Reshaping a minibinder against the GltC regulator, mutant by mutant

The starting design is a 79-residue helical minibinder, modelled against the HTH-type transcriptional regulator GltC from Enterobacterales. GltC belongs to a family of bacterial regulators that recognise DNA through a helix-turn-helix domain, and the chain used here may be only one domain of the protein. Every structure and every effect on binding described here is computed, not measured: each call rests on how a structure prediction model scored the interface.

Target sequence: MKFTLRQLEFFIALAQTKQISKAATRCHISQSSMTVAMRNLEEALNSQLFLRQPKGVQLTPSGERFLLHARKIISDSQHAIEDLQYQPELASGELTIGIAKDAFRLSAAGNYQRGRTALPADDHPLC
Starting binder sequence: PNEIDKLMDFIEEAYKRAKEAPEGDEEAKDEFLDAVDYFVDQNGKDMTLSDLLDLFKKRGIDISDLDLSELEDILKRLA

Modelled complex:
Amino acid sequence: MKFTLRQLEFFIALAQTKQISKAATRCHISQSSMTVAMRNLEEALNSQLFLRQPKGVQLTPSGERFLLHARKIISDSQHAIEDLQYQPELASGELTIGIAKDAFRLSAAGNYQRGRTALPADDHPLC
Amino acid sequence: PNEIDKLMDFIEEAYKRAKEAPEGDEEAKDEFLDAVDYFVDQNGKDMTLSDLLDLFKKRGIDISDLDLSELEDILKRLA
């Protein structure tokens, strides 16, 4: 595997905050760990995803494209987990999931609207 | 010739804003930490901690005035 889901979580957080210090705080890691993780991700992809500036970062065009992929990978990973954990008794009243906003999407029958990207796009609880 | 001086100018300005910021305003501190991170990322292989502290001292930057734990983490990446 060229990268980890953890690196994608860090990447999404940095893309949202555009400051390494804020992204690191949000993800509960050191600022140096965020910087190193993003360098490692860029090396693994052989692509520059961020332009570093003294004030913070901006996404490159490749970074913008990868952000779409990263969000989908994280979402699909969460859906796979939910699919394996679905039980009618849990859905009826004892549901505890790691992402509070996914509760808006779960129905009693376990139906899920994959086309509704506007709700969770920038409020991903992974960081 | 003076890319380091330009970066130090930016760091000095961010330091002044962080020092003057009202309690609870973390924006200027975040800007300072990102600027130092950028400087270390660009120059850290060619510079020791002592070298950077000398640059800070020349600009009147006293790192004891700010949150040292995050700054210490960044400074560990120096040569």
């Amino acid at each position: 595997m060229k990268f980890t889901l953890r690196q994608l979580e860090f990447f999404i957080a940095l893309a949202q905050t555009k400051q390494i210090s804020k992204a690191a705080t949000r993800c509960h890691i050191s600022q140096s760990s965020m910087t190193v993780a993003m360098r490692n991700l860029e090396e693994a992809l052989n692509s520059q995803l961020f332009l570093r500036q003294p004030k913070g970062v901006q996404l490159t065009p490749s970074g913008e494209r990868f952000l779409l992929h990263a969000r989908k990978i994280i979402s699909d990973s969460q859906h796979a987990i939910e699919d394996l954990q679905y039980q009618p008794e849990l859905a009826s009243g004892e549901l505890t999931i790691g992402i509070a906003k996914d509760a808006f999407r779960l129905s009693a029958a376990g139906n899920y609207q994959r086309g509704r990207t506007a709700l969770p796009a920038d409020d991903h609880p992974l960081c | 010739p003076n890319e380091i001086d330009k970066l130090m100018d930016f760091i000095e300005e961010a330091y002044k804003r962080a020092k003057e910021a009202p309690e609870g305003d973390e924006e200027a501190k975040d800007e300072f930490l990102d600027a130092v991170d950028y400087f270390v990322d660009q120059n850290g292989k060619d510079m020791t901690l002592s070298d950077l502290l000398d640059l800070f001292k020349k600009r009147g930057i006293d790192i004891s005035d700010l949150d040292l734990s995050e700054l210490e983490d960044i400074l560990k990446r120096l040569a």

The binder sits mainly on its second helix, with support from helix 4 and one contact from helix 1. Along helix 2, E27 forms a salt bridge with the target's K22, and D30 lies against S21 and hydrogen-bonds to it through its own backbone. L33 makes a backbone hydrogen bond to Q31, while D34 bonds to S21 and Q31 and touches Q19. Further along, D37 reaches T35, Q31 and R52, Y38 covers R52, Q53 and P54, and D41 forms salt bridges with R39 and R52. From helix 4, D73 and R77 hydrogen-bond to S32, and I74 rests against Q31. From helix 1, F10 covers P54 and K55. The target surface is thus a mixture: basic residues (K22, R39, R52), small polar ones (S21, S32, T35) and a greasier corner around P54.

The first mutant carries F10Y and L33I. In the template, F10 lies against the target's P54 and K55, and L33 uses its backbone to hydrogen-bond to Q31. The modelled interaction gets weaker, so the template stays. Y10 still covers P54 and K55, but I33 now touches Q31 with its side chain, and the backbone bond is no longer seen. Losing that bond may contribute, though the pair cannot be separated here.

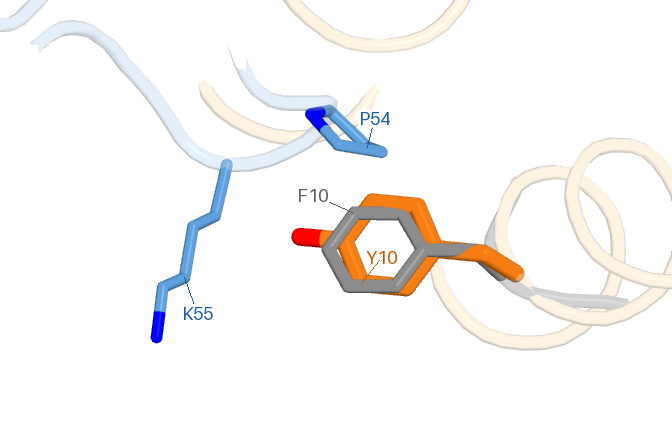
Close-up of F10Y beside the target's P54 and K55, with the old side chain in gray, the new one in orange and the target's residues in blue. Each close-up shows one of several predicted models, with close polar atoms joined by dashes; a bond that most other predictions lack is treated as absent in the text.

The next mutant combines F10L with R77Q. F10 has the same greasy contact as before, while R77, on helix 4, hydrogen-bonds to S32 and lies along S32 and T35, with its positive charge near that of the target's R52. The predicted interaction becomes much weaker, and the template is unchanged. The model no longer finds a trustworthy placement, so there are no new contacts to read. Both mutations shorten a side chain that reaches the target, which may matter, but the blame cannot be divided.

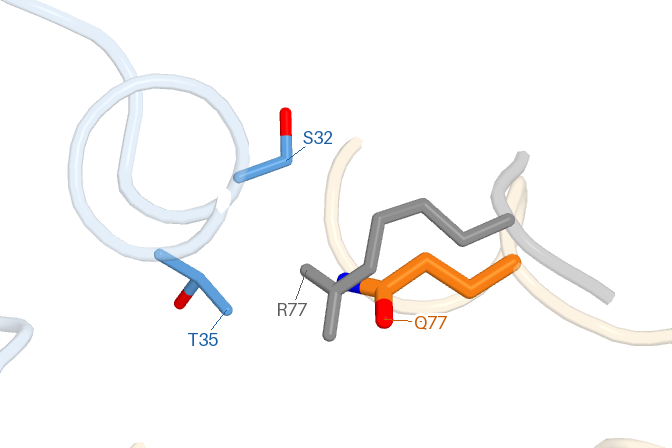
Close-up of R77Q beside the target's S32 and T35.

F10I then tests position 10 alone. It exchanges the aromatic ring over P54 and K55 for a smaller, branched greasy side chain. The computed interaction is essentially unchanged, and the template is kept. I10 holds on to P54 but loses K55. Both side chains are hydrophobic, which probably explains why the model treats them as near equals.

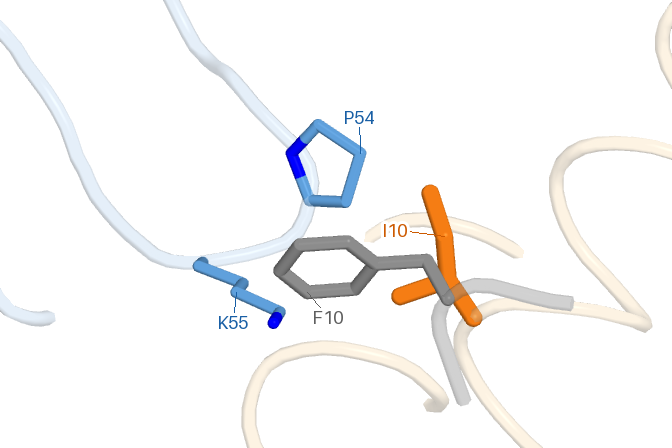
Close-up of F10I beside the target's P54 and K55.

L33Q and I74Q come together in the following mutant. L33 contributes its backbone bond to Q31, and I74, on helix 4, rests against the same target residue. The modelled interaction weakens drastically, and the template stays in place. No reliable docked arrangement remains. Two greasy residues have become polar at once, and a likely cost is the loss of hydrophobic character around Q31, though either mutation could be the main cause.

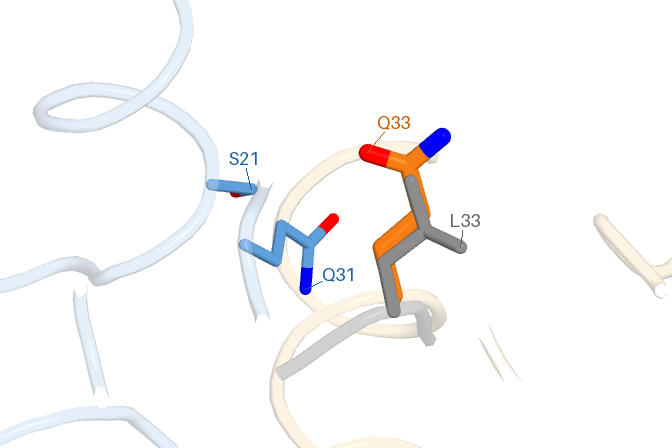
Close-up of L33Q beside the target's S21 and Q31.

In the mutant with D34E and I74Y, one mutation lengthens an acid and the other turns a greasy residue into a large aromatic one. D34 hydrogen-bonds to S21, including its backbone, and to Q31, and it touches Q19; I74 again rests against Q31. The predicted interaction is far weaker, so neither mutation is carried forward. The model gives no dependable pose. Both new side chains are larger than the old ones, so crowding is a plausible reason, but it is not shown directly.

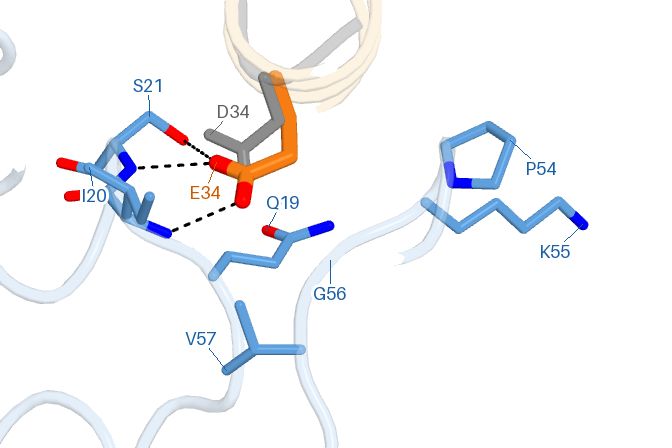
Close-up of D34E near the target's Q19, S21 and P54.

D37N and Y38W change two neighbours on helix 2. D37 forms a salt bridge with R52, a hydrogen bond to T35 and a contact with Q31, while Y38 spreads over R52, Q53 and P54. The modelled interaction falls steeply, and the template remains. The binding arrangement itself is no longer predicted with confidence. D37N removes the negative charge that pairs with R52, which probably hurts, but Y38W arrives with it and may be just as costly.

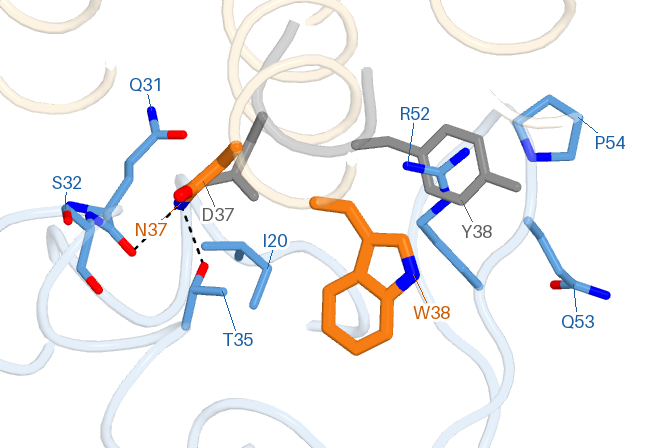
Close-up of D37N and Y38W near the target's Q31, T35, R52, Q53 and P54.

Next come D67N and R77M. D67 lies in a loop and has no lasting contact with the target; R77 has its hydrogen bond to S32 and its contact with T35. This mutant is predicted to bind more weakly, though it avoids the collapse seen in several others, and the template stays. M77 still touches S32 but cannot replace the hydrogen bond, and D73 loses its backbone bond to S32 as well. The loss of polar contacts at S32 is the likeliest reason.

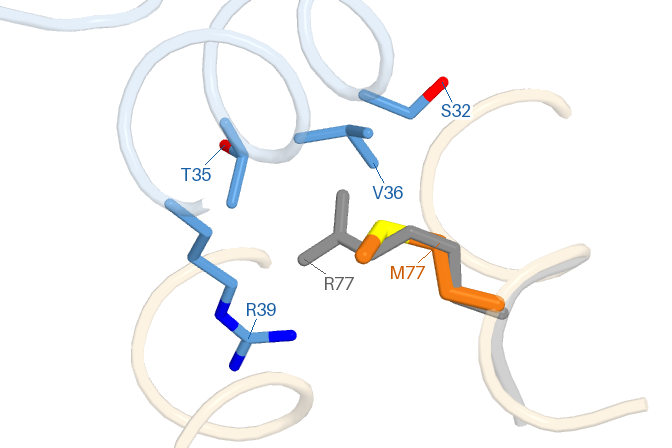
Close-up of R77M near the target's S32, T35 and R39.

D5E and A35S form the next pair. D5 sits on helix 1 without a steady target contact, and A35, on helix 2, only grazes P54. The computed interaction gets stronger, and this mutant becomes the new template, with both mutations carried forward. E5 still has no steady contact, whereas position 35 now shares a backbone-to-backbone hydrogen bond with P54. That bond probably helps, but it does not involve the serine side chain, and the two mutations are never tested apart.

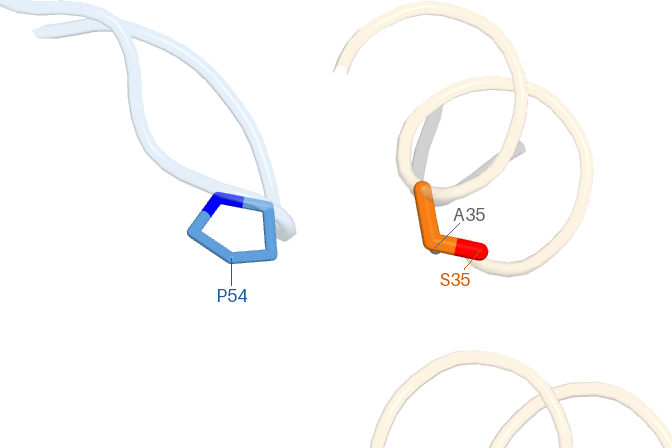
Close-up of A35S beside the target's P54.

F10Q returns to helix 1, alone this time and in the new template, where F10 still covers P54 and K55. The modelled interaction becomes far weaker, and F10 is retained. Q10 touches only P54, and contacts elsewhere suffer too: D37 loses its hydrogen bond to Q31, and D41 no longer lies against R52. Since I10 also lost K55 at no clear cost, the likelier problem is polarity, with a polar side chain placed where a greasy one fits.

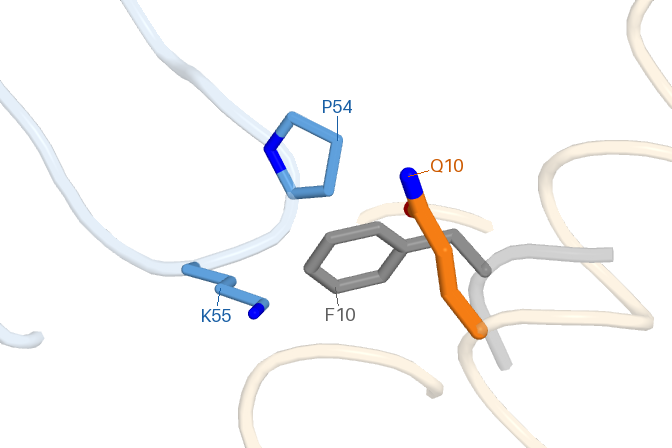
Close-up of F10Q beside the target's P54 and K55.

I74F and R77E alter two residues of helix 4. I74 rests against Q31, and R77 hydrogen-bonds to S32 while lying along S32 and T35. The predicted interaction drops severely, leaving the template as it was. The complex is no longer placed with any certainty. R77E reverses a charge and I74F adds bulk, so either could be responsible, and the model offers no contacts to decide between them.

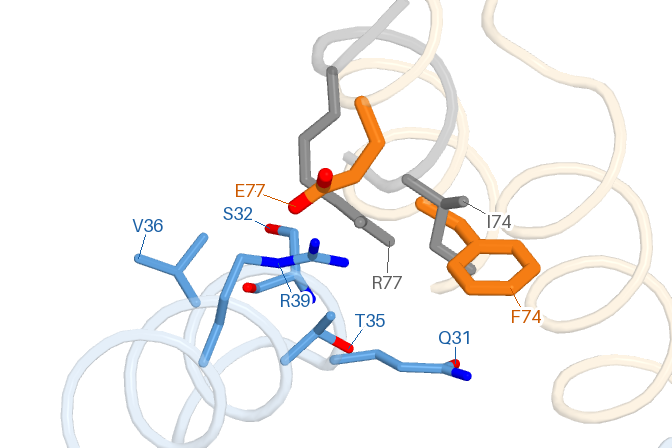
Close-up of I74F and R77E near the target's Q31, S32, T35 and R39.

D34S and Y38V shorten two side chains of helix 2. D34 bonds to S21 and Q31, and Y38 covers R52, Q53 and P54. The modelled interaction weakens greatly, and the template is kept. S34 is left with a single backbone bond to Q31, and V38 reaches only Q53. The whole binder also shifts, giving up the E27 salt bridge with K22 and the bonds from L33 and D37 to Q31. The smaller side chains probably cannot hold the original placement between them.

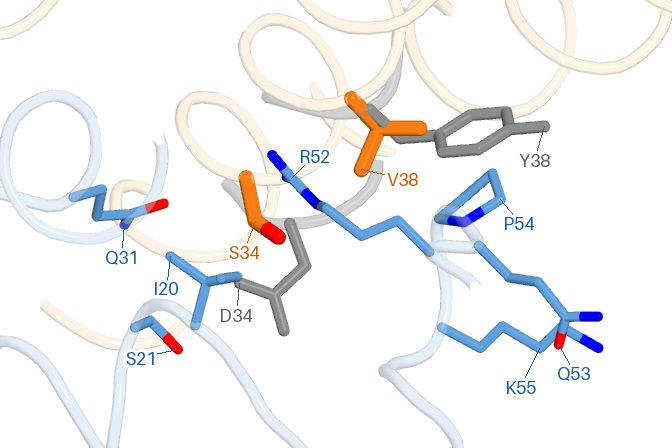
Close-up of D34S and Y38V near the target's S21, Q31, R52, Q53 and P54.

E27A and Y38R follow. E27 pairs with the target's K22 in a salt bridge, and Y38 has the same three neighbours as before. The computed interaction is much weaker, and the template does not change. The model cannot settle on a pose. Electrostatics suggest a reason, since one mutation removes a negative charge facing a lysine and the other puts a positive charge where Y38 met R52.

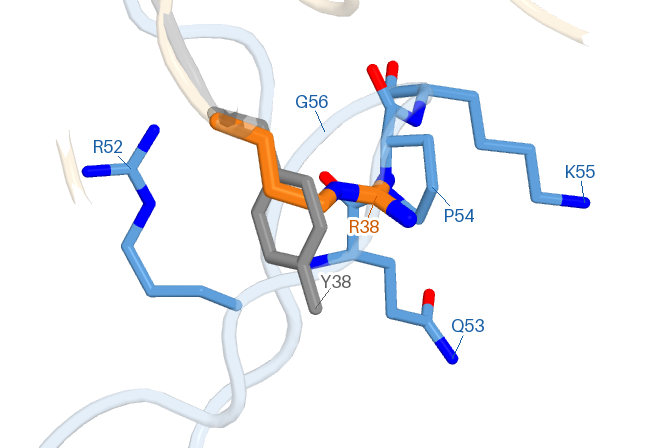
Close-up of Y38R laid onto the earlier design's pose, near the target's R52, Q53 and P54.

D37S and R77I come next. D37 hydrogen-bonds to Q31 and T35 and forms a salt bridge with R52; R77 keeps its bond to S32 and its contact with T35. The predicted interaction again falls by a large margin, and neither mutation is kept. No credible interface is left to inspect. Each mutation removes a charged side chain that takes part in polar contacts, which is the probable cause, though their shares are unknown.

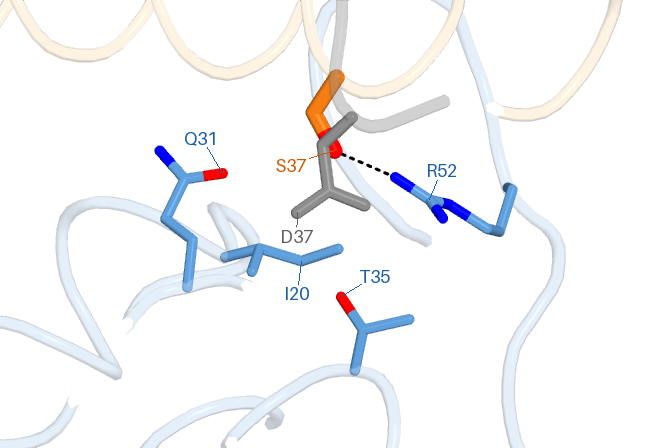
Close-up of D37S near the target's Q31, T35 and R52.

D30N and D41E are both modest changes on helix 2. D30 lies against S21, and D41 forms salt bridges with R39 and R52. The modelled interaction gets stronger, and the pair joins the template. N30 stays against S21. E41 keeps the salt bridge with R39 and now also lies along T35 and R39, while E70 on helix 4 gains a hydrogen bond to the backbone of Q31. There are losses too: positions 37 and 41 both give up their salt bridges with R52, and D73 loses a bond to S30. The longer acid's wider contact with R39 and T35 may outweigh them.

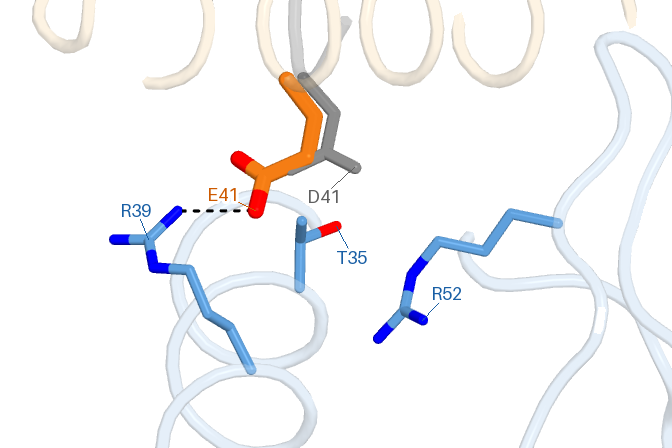
Close-up of D41E near the target's T35, R39 and R52.

L33I appears again, now with E41D, which restores the earlier acid at position 41. L33 makes its backbone bond to Q31, and E41 has its salt bridge and side contact with R39 and its contact with T35. The predicted interaction becomes far weaker, so the template holds. D41 regains its salt bridge with R52, and D73 gains hydrogen bonds to S30 and S32, yet I33 lacks the backbone bond and D34 loses Q19. The contacts do not explain so large a fall, and the extra polar bonds clearly do not rescue it.

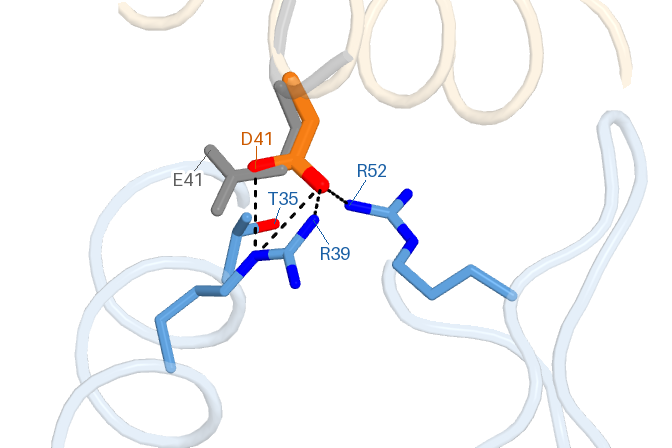
Close-up of E41D near the target's T35, R39 and R52.

Y38W is now tested alone, over the same R52, Q53 and P54. The modelled interaction weakens dramatically, and Y38 stays. W38 touches all three of the same residues, so the harm does not come from losing them. What disappears is the D34 bond to Q19 and the backbone bond between S35 and P54. The bulkier ring perhaps disturbs its surroundings.

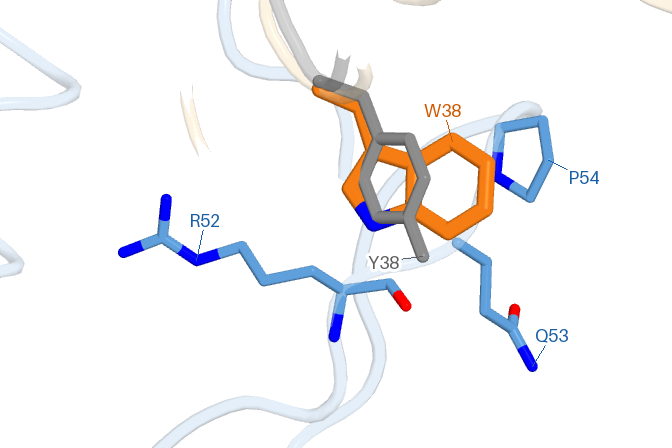
Close-up of Y38W near the target's R52, Q53 and P54.

F10W and E70S are paired next. F10 lies against P54, while E70 touches S30 and hydrogen-bonds to the backbone of Q31. The computed interaction is much weaker, and the template is unchanged. W10 keeps P54, but S70 hardly reaches Q31. L33 and D34 also lose their bonds to Q31, and D34 loses Q19. The short serine cannot do the work of E70, a likely part of the loss, although the effect of the larger ring remains unresolved.

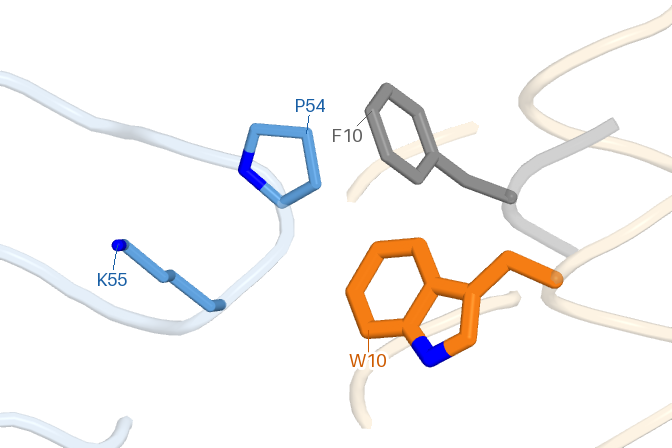
Close-up of F10W beside the target's P54 and K55.

G44R places a long, positively charged side chain in the loop after helix 2, where glycine makes no steady contact with the target. The modelled interaction gets stronger, and R44 enters the template. R44 lies against the target's R39, even though the two carry like charges. Repulsion would be expected to count against this, so the benefit probably comes from the added contact surface; the contacts alone do not settle it.

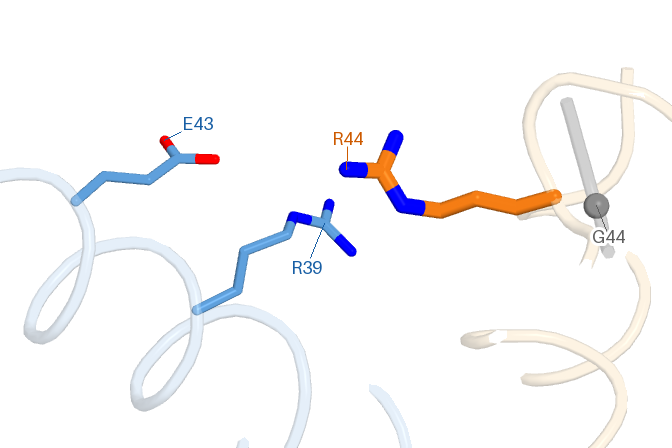
Close-up of G44R near the target's R39 and E43.

The overall best design is therefore the start plus D5E, D30N, A35S, D41E and G44R, and its predicted interaction is far stronger than the starting design's.

Final binder sequence: PNEIEKLMDFIEEAYKRAKEAPEGDEEAKNEFLDSVDYFVEQNRKDMTLSDLLDLFKKRGIDISDLDLSELEDILKRLA

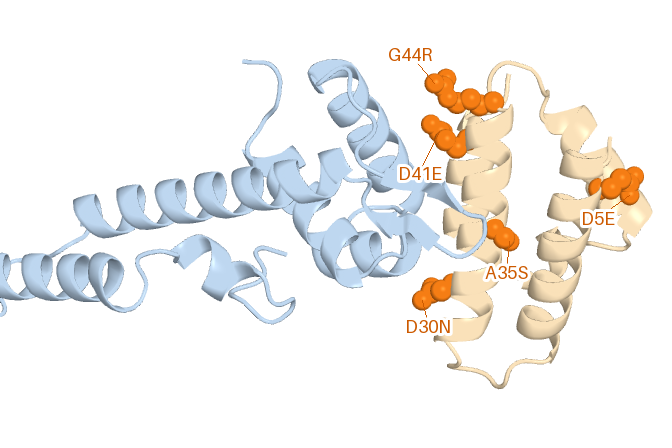
The whole final complex, with the target in pale blue, the binder in pale orange and the side chains that differ from the start as orange spheres.

Taken together, the predictions favor a binder that keeps helix 2 at the centre and matches each part of the target with its own chemistry. Near P54 and K55, position 10 wants a greasy side chain: phenylalanine and isoleucine score alike, and glutamine alone is very costly. Tyrosine, leucine and tryptophan appear only in weaker mutants with a second mutation, so their own effects stay open. Position 38 wants tyrosine over R52, Q53 and P54. Tryptophan fails there on its own, and valine and arginine fail in company.

The polar and basic parts of the target favor acids. E27 faces K22, D34 serves S21, Q31 and Q19, D37 serves Q31 and T35, and E41 faces R39. Replacements at 27, 34 and 37 occur only in much weaker pairs, so keeping these acids is the cautious reading. Glutamate at 41 is favored over aspartate, though never in isolation. On helix 4, E70, D73 and R77 supply polar contacts to the stretch from S30 to T35, with I74 beside them; no replacement tried at 70, 74 or 77 appears in a stronger mutant, but none is tested alone. L33 is best left as leucine on the same evidence. At the edge, a long side chain at position 44 adds useful contact with R39, despite its like charge.

What to avoid, on these predictions, is a polar residue at position 10, a bulkier ring at position 38 and, with less certainty, the loss of the acids along helix 2. Counting contacts is also a poor guide: W38 keeps every neighbour of Y38 and still scores far worse.